# Mutating a minibinder against ribosome-associated translation inhibitor RaiA

The target was the bacterial ribosome-associated translation inhibitor RaiA.

Target sequence: MDVRITTRHVSLSDSFAAHATERAHKLAKYEPRLIAVDLIFEDDHGQFSTEARAEVPGIPTLVARATGTSKRKTLDEAMQKLGRRLRRERSKRVDHQAPPSGAVIGE

Starting binder: DGGYRLAFRVEDKPYTVELVKGKAEAVLKYKDDEITVKYRLSGNLLILTKPDGNKFYISSEEKIKKIREALQ

Folding the sequences together gives this model.
């Protein structure tokens, strides 16, 4: 599983980038098929944003974003959101086979 | 001897970078575009710095090991 970080007008220390990478690797516990995580960090005049993207075979890229006044807090929030979305998408694969009462599948 | 070519994707865009022993700069390629970037290794990170100051960090223990072996 690969981790890729892009910065836009923001500086990351080596230790922060390594931390972000470690956080991203831990997402594989929610989805063993995780191929890659992209993290995009931006600073717009003190308003930081982190966008996190997860690539999993067979589903569209999952995206989560957070903004705030702290690089670490926006990373934490984006990673928490992405983790919840990974768990939700896995649960949907388990549960989607149960037809609604009245037996029409929405296709 | 003396080089390593790494392919990677960022936001679904395929890049290549050519690292050369003894140089701190590399050529980053996307489609027909080439730019010179600075590069350095830090732990399991390859860090590419573009002329505008924006960066790519590529994390792979396996790839970084191969790069260090090729450029030692």
């Amino acid at each position: 599983m690969d981790v890729r970080i892009t910065t836009r007008h923001v500086s990351l220390s080596d230790s922060f980038a390594a931390h972000a990478t470690e956080r991203a690797h831990k997402l594989a516990k929610y989805e063993p098929r995780l191929i890659a995580v992209d993290l995009i960090f931006e600073d717009d005049h003190g308003q930081f944003s982190t966008e996190a993207r997860a690539e999993v075979p067979g589903i569209p890229t999952l995206v989560a974003r957070a903004t705030g006044t702290s690089k670490r807090k926006t990373l934490d929030e984006a990673m928490q959101k992405l983790g919840r979305r990974l768990r939700r998408e896995r649960s949907k694969r388990v549960d989607h086979q149960a037809p609604p009462s009245g037996a029409v599948i929405g296709e | 001897d003396g080089g390593y070519r790494l392919a990677f994707r960022v936001e679904d865009k395929p890049y290549t970078v050519e690292l050369v022993k003894g140089k701190a700069e590399a050529v980053l390629k996307y489609k027909d575009d080439e730019i010179t970037v600075k590069y350095r290794l830090s732990g399991n990170l390859l860090i590419l710095t573009k002329p505008d100051g924006n960066k790519f960090y590529i994390s792979s223990e396996e790839k970084i090991k191969k790069i260090r072996e090729a450029l030692q």

Nothing here was measured; the structures and outcomes are all computed predictions.

## Candidate 1: Tyr39Phe

Tyr39Phe gave a better predicted binder than the starting design and became the current lead. Neither ring at this position in binder strand 4 held a consistent contact with RaiA, but binder Leu45 gained packing against target Ala18 and Thr21. Removing the hydroxyl may therefore have helped indirectly, by changing how the binder's sheet settled.

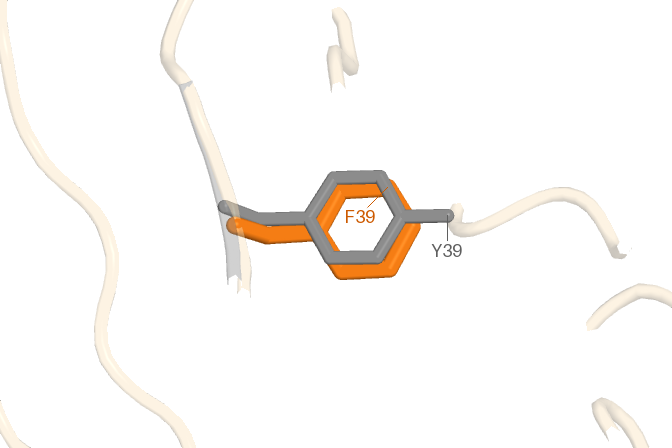
Tyr39Phe, with the old side chain gray and the new one orange; target residues, blue in close-ups, are too distant to appear here. The close-ups each come from a single predicted structure, whose polar contacts are dashed; a bond that most other predictions lack is treated as absent in the text.

## Candidate 2: Asn54Thr, Phe56His, Lys63Arg

With Asn54Thr, Phe56His and Lys63Arg, computed binding went down sharply. In binder strand 6, Asn54 had rested against target Thr7 and Arg8 and hydrogen-bonded to the His9 backbone, whereas threonine only grazed that area. Binder His56 kept the packing against target Thr6 and added a hydrogen bond, while Arg63 in the binder's helix found no lasting partner. The loss at position 54 was a plausible cause, though it was not isolated.

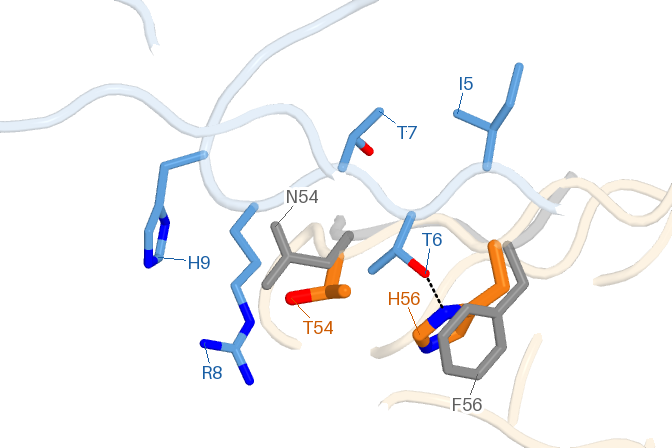
Asn54Thr and Phe56His beside target residues Ile5 through His9.

## Candidate 3: Ser42Asn, Tyr57Trp, Ser59Ile

Combining Ser42Asn, Tyr57Trp and Ser59Ile produced a far poorer predicted binder. In the current lead, Ser42 hydrogen-bonded to target Asp14, while Tyr57 and Ser59 paired backbone to backbone with target Ile5 and Val3. The mutant could not be placed reliably on RaiA, so its contacts were unknown. Larger side chains might have crowded the paired strands.

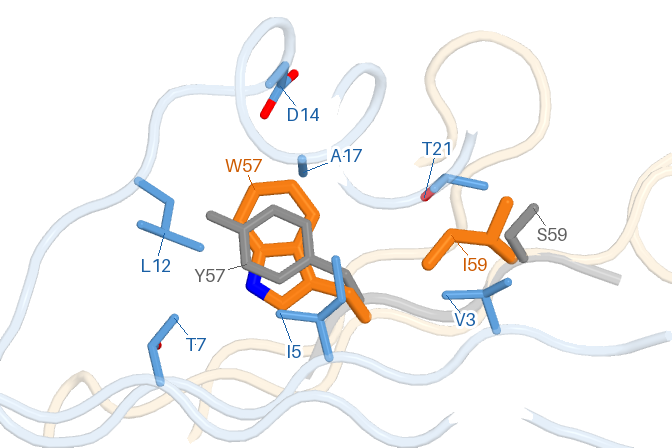
Tyr57Trp and Ser59Ile with target Val3, Ile5, Leu12, Ala17 and Thr21.

## Candidate 4: Phe56Ser

Phe56Ser alone made the modelled interaction much weaker. The binder's phenyl ring had lain against target Thr6, and the small, polar serine scarcely reached Thr6 or Ile5. A backbone hydrogen bond between binder Arg9 and target Arg4 also disappeared. The ring probably both covered Thr6 and supported the surrounding interface.

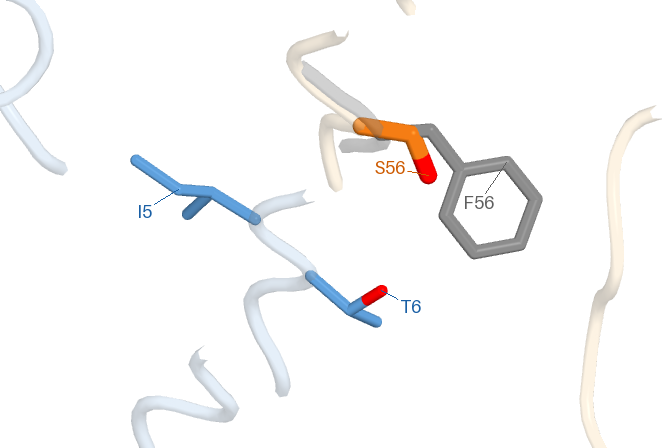
Phe56Ser opposite target Ile5 and Thr6.

## Candidate 5: Ile47Val, Phe56Leu, Tyr57Leu

The candidate carrying Ile47Val, Phe56Leu and Tyr57Leu was far inferior by the score. Binder Leu56 still met target Thr6, and position 47 had little contact to lose. Binder Leu57 retained its backbone pairing and packing with target Ile5 but gave up tyrosine's contacts with Thr7, Leu12 and Ala17. Binder Leu45 also lost target Ala18 and Thr21. Trimming three side chains together may have loosened the fit, but none could be blamed individually.

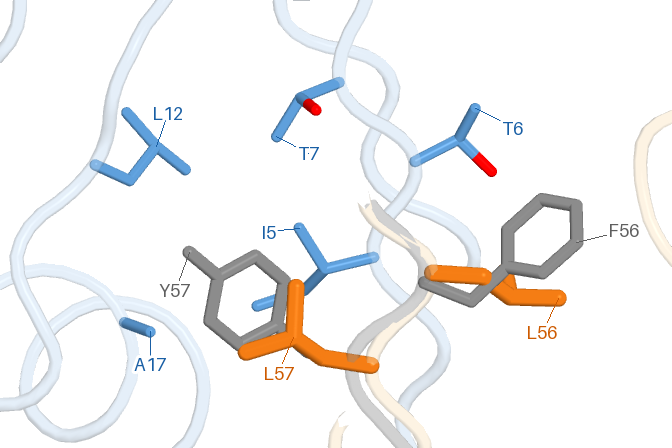
Tyr57Leu and Phe56Leu near target Ile5, Thr6, Thr7, Leu12 and Ala17.

## Candidate 6: Glu11Lys, Leu45Met, Tyr57Gln

After Glu11Lys, Leu45Met and Tyr57Gln, the design was predicted to bind much more weakly. No trustworthy bound arrangement emerged. Glu11, in a binder loop, had formed a salt bridge with target Arg8, which lysine would be expected to repel. Glutamine at binder position 57 would also bring a polar amide to the hydrophobic patch of target Ile5, Leu12 and Ala17. Both explanations remained inferences.

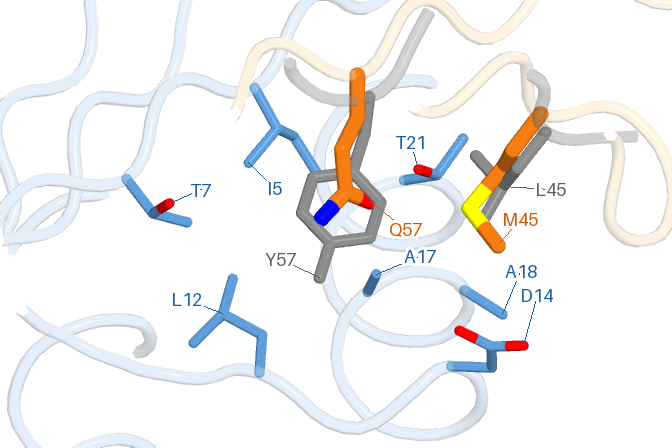
Tyr57Gln and Leu45Met with target Ile5, Leu12, Ala17, Ala18 and Thr21.

## Candidate 7: Arg9Phe, Leu45Gln, Asn54Thr

Arg9Phe, Leu45Gln and Asn54Thr together sent computed binding steeply down. Again the complex was too uncertain to read. All three original residues had touched RaiA: Arg9 at target Arg4, Leu45 along the target helix, and Asn54 around target Thr7 to His9. A polar glutamine seemed ill suited to the helix's alanines, but its share of the damage was unknown.

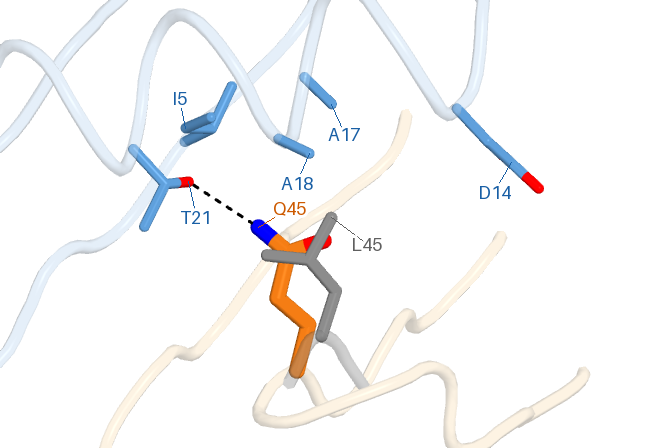
Leu45Gln facing target Ile5, Asp14, Ala17, Ala18 and Thr21.

## Candidate 8: Leu45Met

On its own, Leu45Met was superior by the score, and it joined Tyr39Phe in the current lead. From binder strand 5, leucine had contacted target Ala17, Ala18 and Thr21, while methionine kept only the alanines. The contacts thus did not explain the gain, although a flexible, unbranched hydrophobic chain may have fitted the helix more comfortably. Candidate 6 had hidden this useful mutation among its other changes.

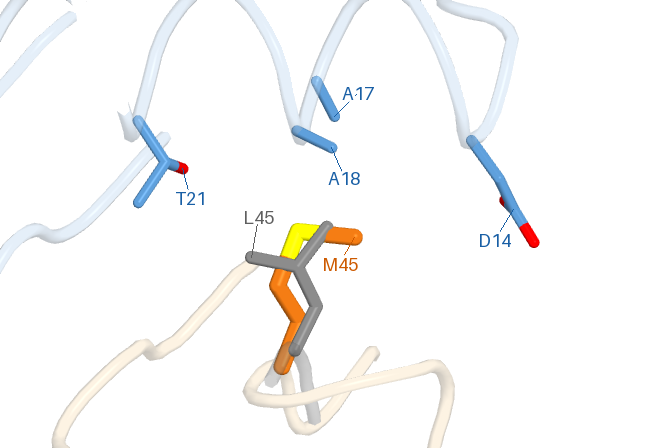
Leu45Met alongside target Asp14, Ala17, Ala18 and Thr21.

## Candidate 9: Phe56Ser

Phe56Ser, now tried with Met45 present, again yielded a much poorer predicted binder. Serine made only glancing contact with target Thr6, and binder Arg9 once more lost its backbone hydrogen bond to target Arg4. A new salt bridge from binder Asp12 to target Arg53 did not compensate. The same result in two backgrounds strengthened the case for keeping the ring.

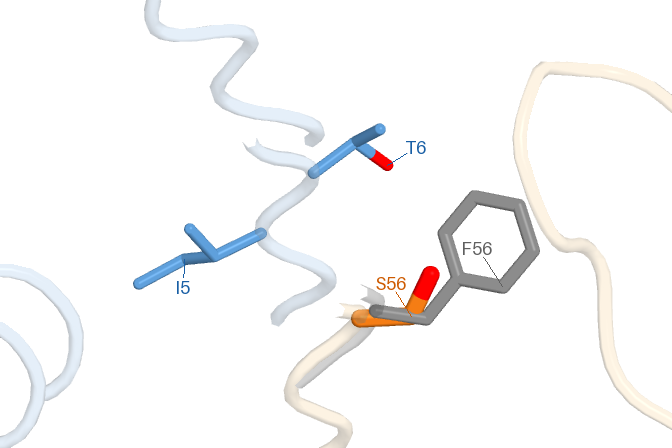
Phe56Ser next to target Ile5 and Thr6.

## Candidate 10: Asn54Asp, Tyr57Phe, Ser59Ala

With Asn54Asp, Tyr57Phe and Ser59Ala, the modelled interaction got stronger, and all three entered the current lead. Binder Asp54 preserved asparagine's contacts and added a hydrogen bond to target Thr7. Binder Phe57 lost the hydrogen bond to the target's Leu12 backbone but still covered Ile5, Leu12 and Ala17. Binder Ala59 stayed paired with target Val3 and also reached Thr21.

Removing two hydroxyls beside a largely hydrophobic surface may have lowered the cost of shedding water, and the new hydrogen bond may have helped too. Their contributions could not be separated.

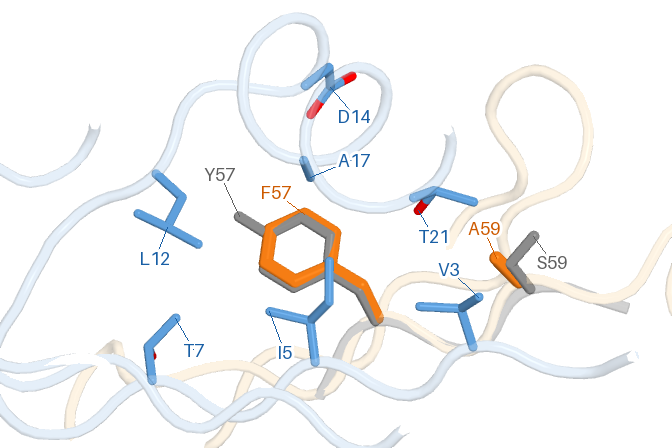
Tyr57Phe and Ser59Ala among target Val3, Ile5, Leu12, Ala17 and Thr21.

## Candidate 11: Phe56Val, Phe57Glu, Lys63Arg

Phe56Val, Phe57Glu and Lys63Arg left the design far inferior by the score. Binder Val56 hardly reached target Thr6. Binder Glu57 kept the backbone pairing with target Ile5 but none of the side-chain packing, as might be expected for a carboxylate beside a hydrophobic patch. Since binder Arg63 preserved the salt bridge to target Asp2, the two strand mutations were the likelier causes.

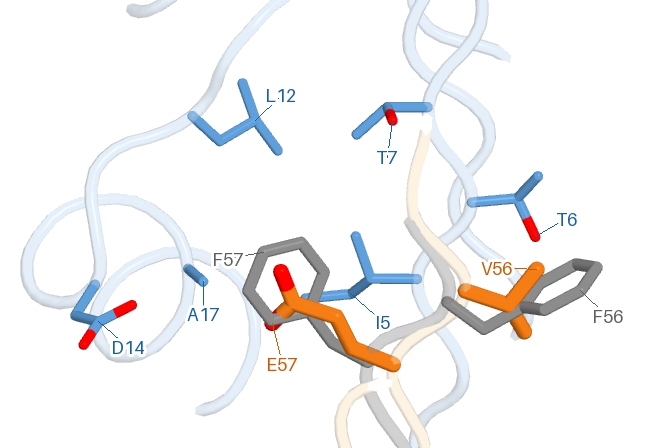
Phe57Glu and Phe56Val with target Ile5, Thr6, Leu12, Asp14 and Ala17.

## Candidate 12: Lys23Ala, Ser60Asn, Lys66Ala

Lys23Ala, Ser60Asn and Lys66Ala left computed binding essentially unchanged, so they were not adopted. Binder positions 23, in a loop, and 66, in the helix, had no persistent contact with RaiA before or after. Binder Asn60 hydrogen-bonded to target Asp2 just as serine had, consistent with a neutral exchange of polar groups.

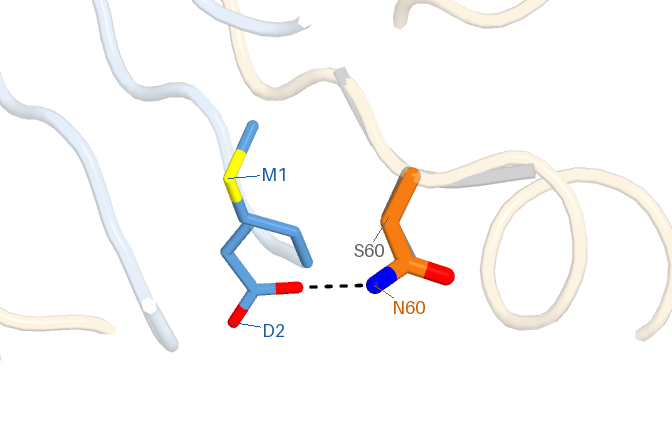
Ser60Asn near target Met1 and Asp2.

## Candidate 13: Phe57Val

Phe57Val came out about level by the score, and the current lead kept phenylalanine. Valine held the backbone pairing and packing with target Ile5 but no longer reached Leu12 or Ala17. Meanwhile, binder Val10 gained contact with target Thr6, and binder Lys55 hydrogen-bonded to the target's Leu12 backbone, possibly offsetting the loss. An aromatic ring at 57 was evidently dispensable here, which cautioned against blaming candidate 5 simply on the loss of that ring.

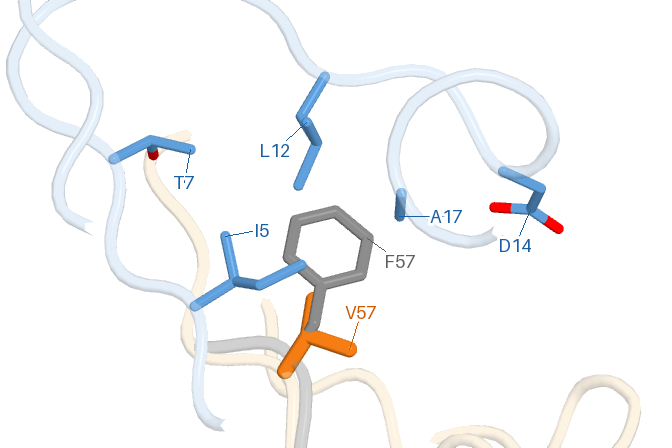
Phe57Val beside target Ile5, Thr7, Leu12, Asp14 and Ala17.

## Candidate 14: Lys55Pro

The Lys55Pro mutant was predicted to bind far more weakly. Binder Lys55 had paired backbone to backbone with target Thr7. Proline touched Thr7 and retained a hydrogen bond to it, but the pairing was lost, as was the bond from binder Asp54 to the same residue. Proline has no backbone NH to donate, which probably disrupted this end of the shared sheet.

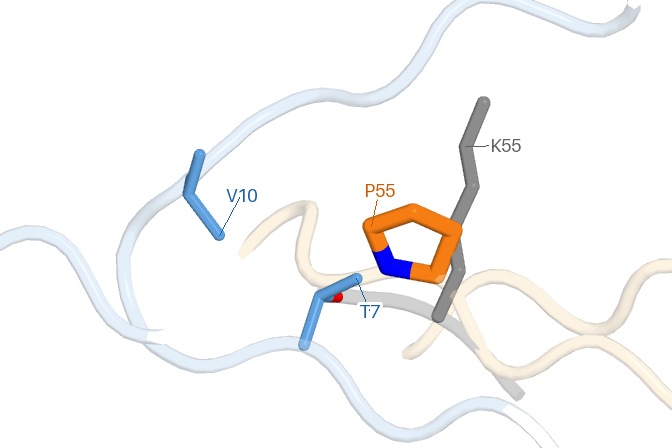
Lys55Pro with target Thr7 and Val10.

## Candidate 15: Lys55Asn, Phe57Arg, Lys63His

Lys55Asn, Phe57Arg and Lys63His weakened the modelled interaction greatly. Binder Asn55 preserved the backbone bonds to target Thr7. Binder Arg57 traded packing against target Leu12 for a hydrogen bond to its backbone and a salt bridge with target Asp14, while binder His63 lost the salt bridge to target Asp2. That loss, or the cost of placing a charge against the hydrophobic patch, may have outweighed the new polar contacts.

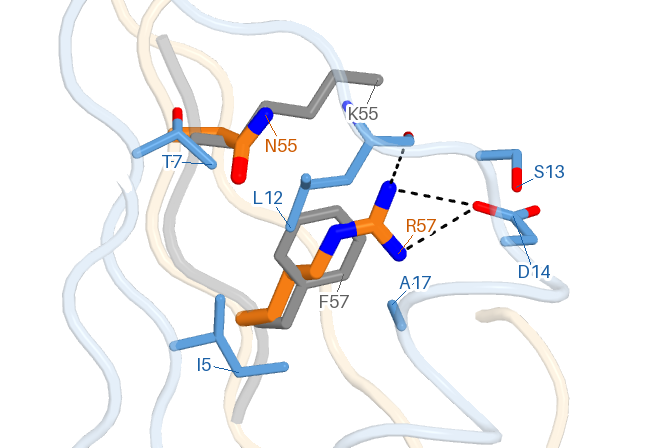
Phe57Arg and Lys55Asn near target Ile5, Thr7, Leu12, Asp14 and Ala17.

## Candidate 16: Val10Pro

Val10Pro caused a large drop in computed binding. Valine in binder strand 1 had only brushed target Thr6 and Asp38, and proline made no stable contact, so direct contacts explained little. Proline may instead have distorted the strand between binder Arg9 and Glu11, both of which engaged RaiA.

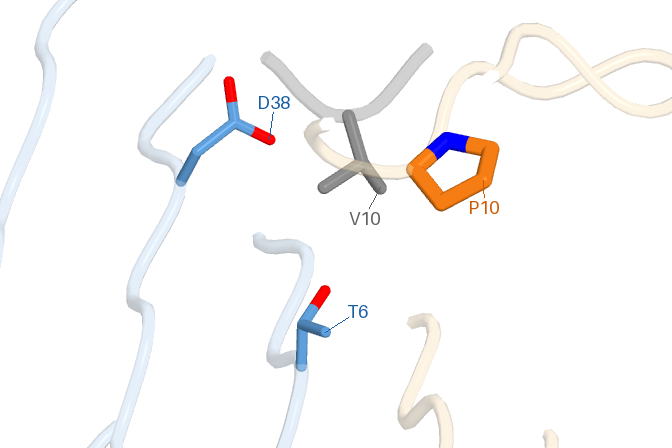
Val10Pro with target Thr6 and Asp38.

## The final design and what RaiA wants from a binder

Candidate 10 was the best overall and a far better predicted binder than the start, with a confidently modelled interface. It carried Tyr39Phe, Leu45Met, Asn54Asp, Tyr57Phe and Ser59Ala.

Final binder: DGGYRLAFRVEDKPYTVELVKGKAEAVLKYKDDEITVKFRLSGNMLILTKPDGDKFFIASEEKIKKIREALQ

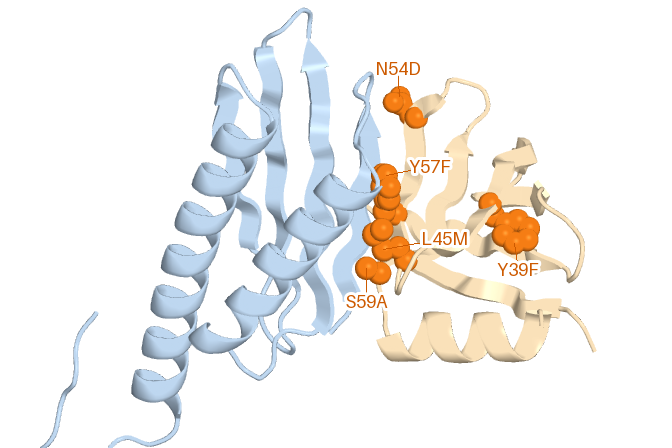
The final complex, with RaiA pale blue, the binder pale orange and side chains that differ from the start as orange spheres.

The predictions favored a binder strand that paired through positions 55, 57 and 59 with the backbone of target Thr7, Ile5 and Val3. Along it, they favored phenylalanine at 56 over target Thr6 and a hydrophobic residue at 57 against target Ile5, with phenylalanine and valine about equal. Binder Asp54, hydrogen-bonding to target Thr7 and His9, and the small Ala59 were favored as a package with Phe57. Methionine at 45 suited the target's helix alanines, and phenylalanine at 39 helped without steady contact.

Around that core, the best model kept polar links from binder Arg9 to target Arg4, Glu11 to target Arg8, Arg40 and Ser42 to target Asp14, and Ser60 and Lys63 to target Asp2, although none was tested alone. The predictions argued most clearly against serine at binder position 56 and proline at 10 or 55. On the weaker evidence of combined mutations, they also disfavored other replacements for Phe56, threonine at 54, glutamine at 45, charge reversal at 11, and charged, strongly polar or oversized side chains at 57.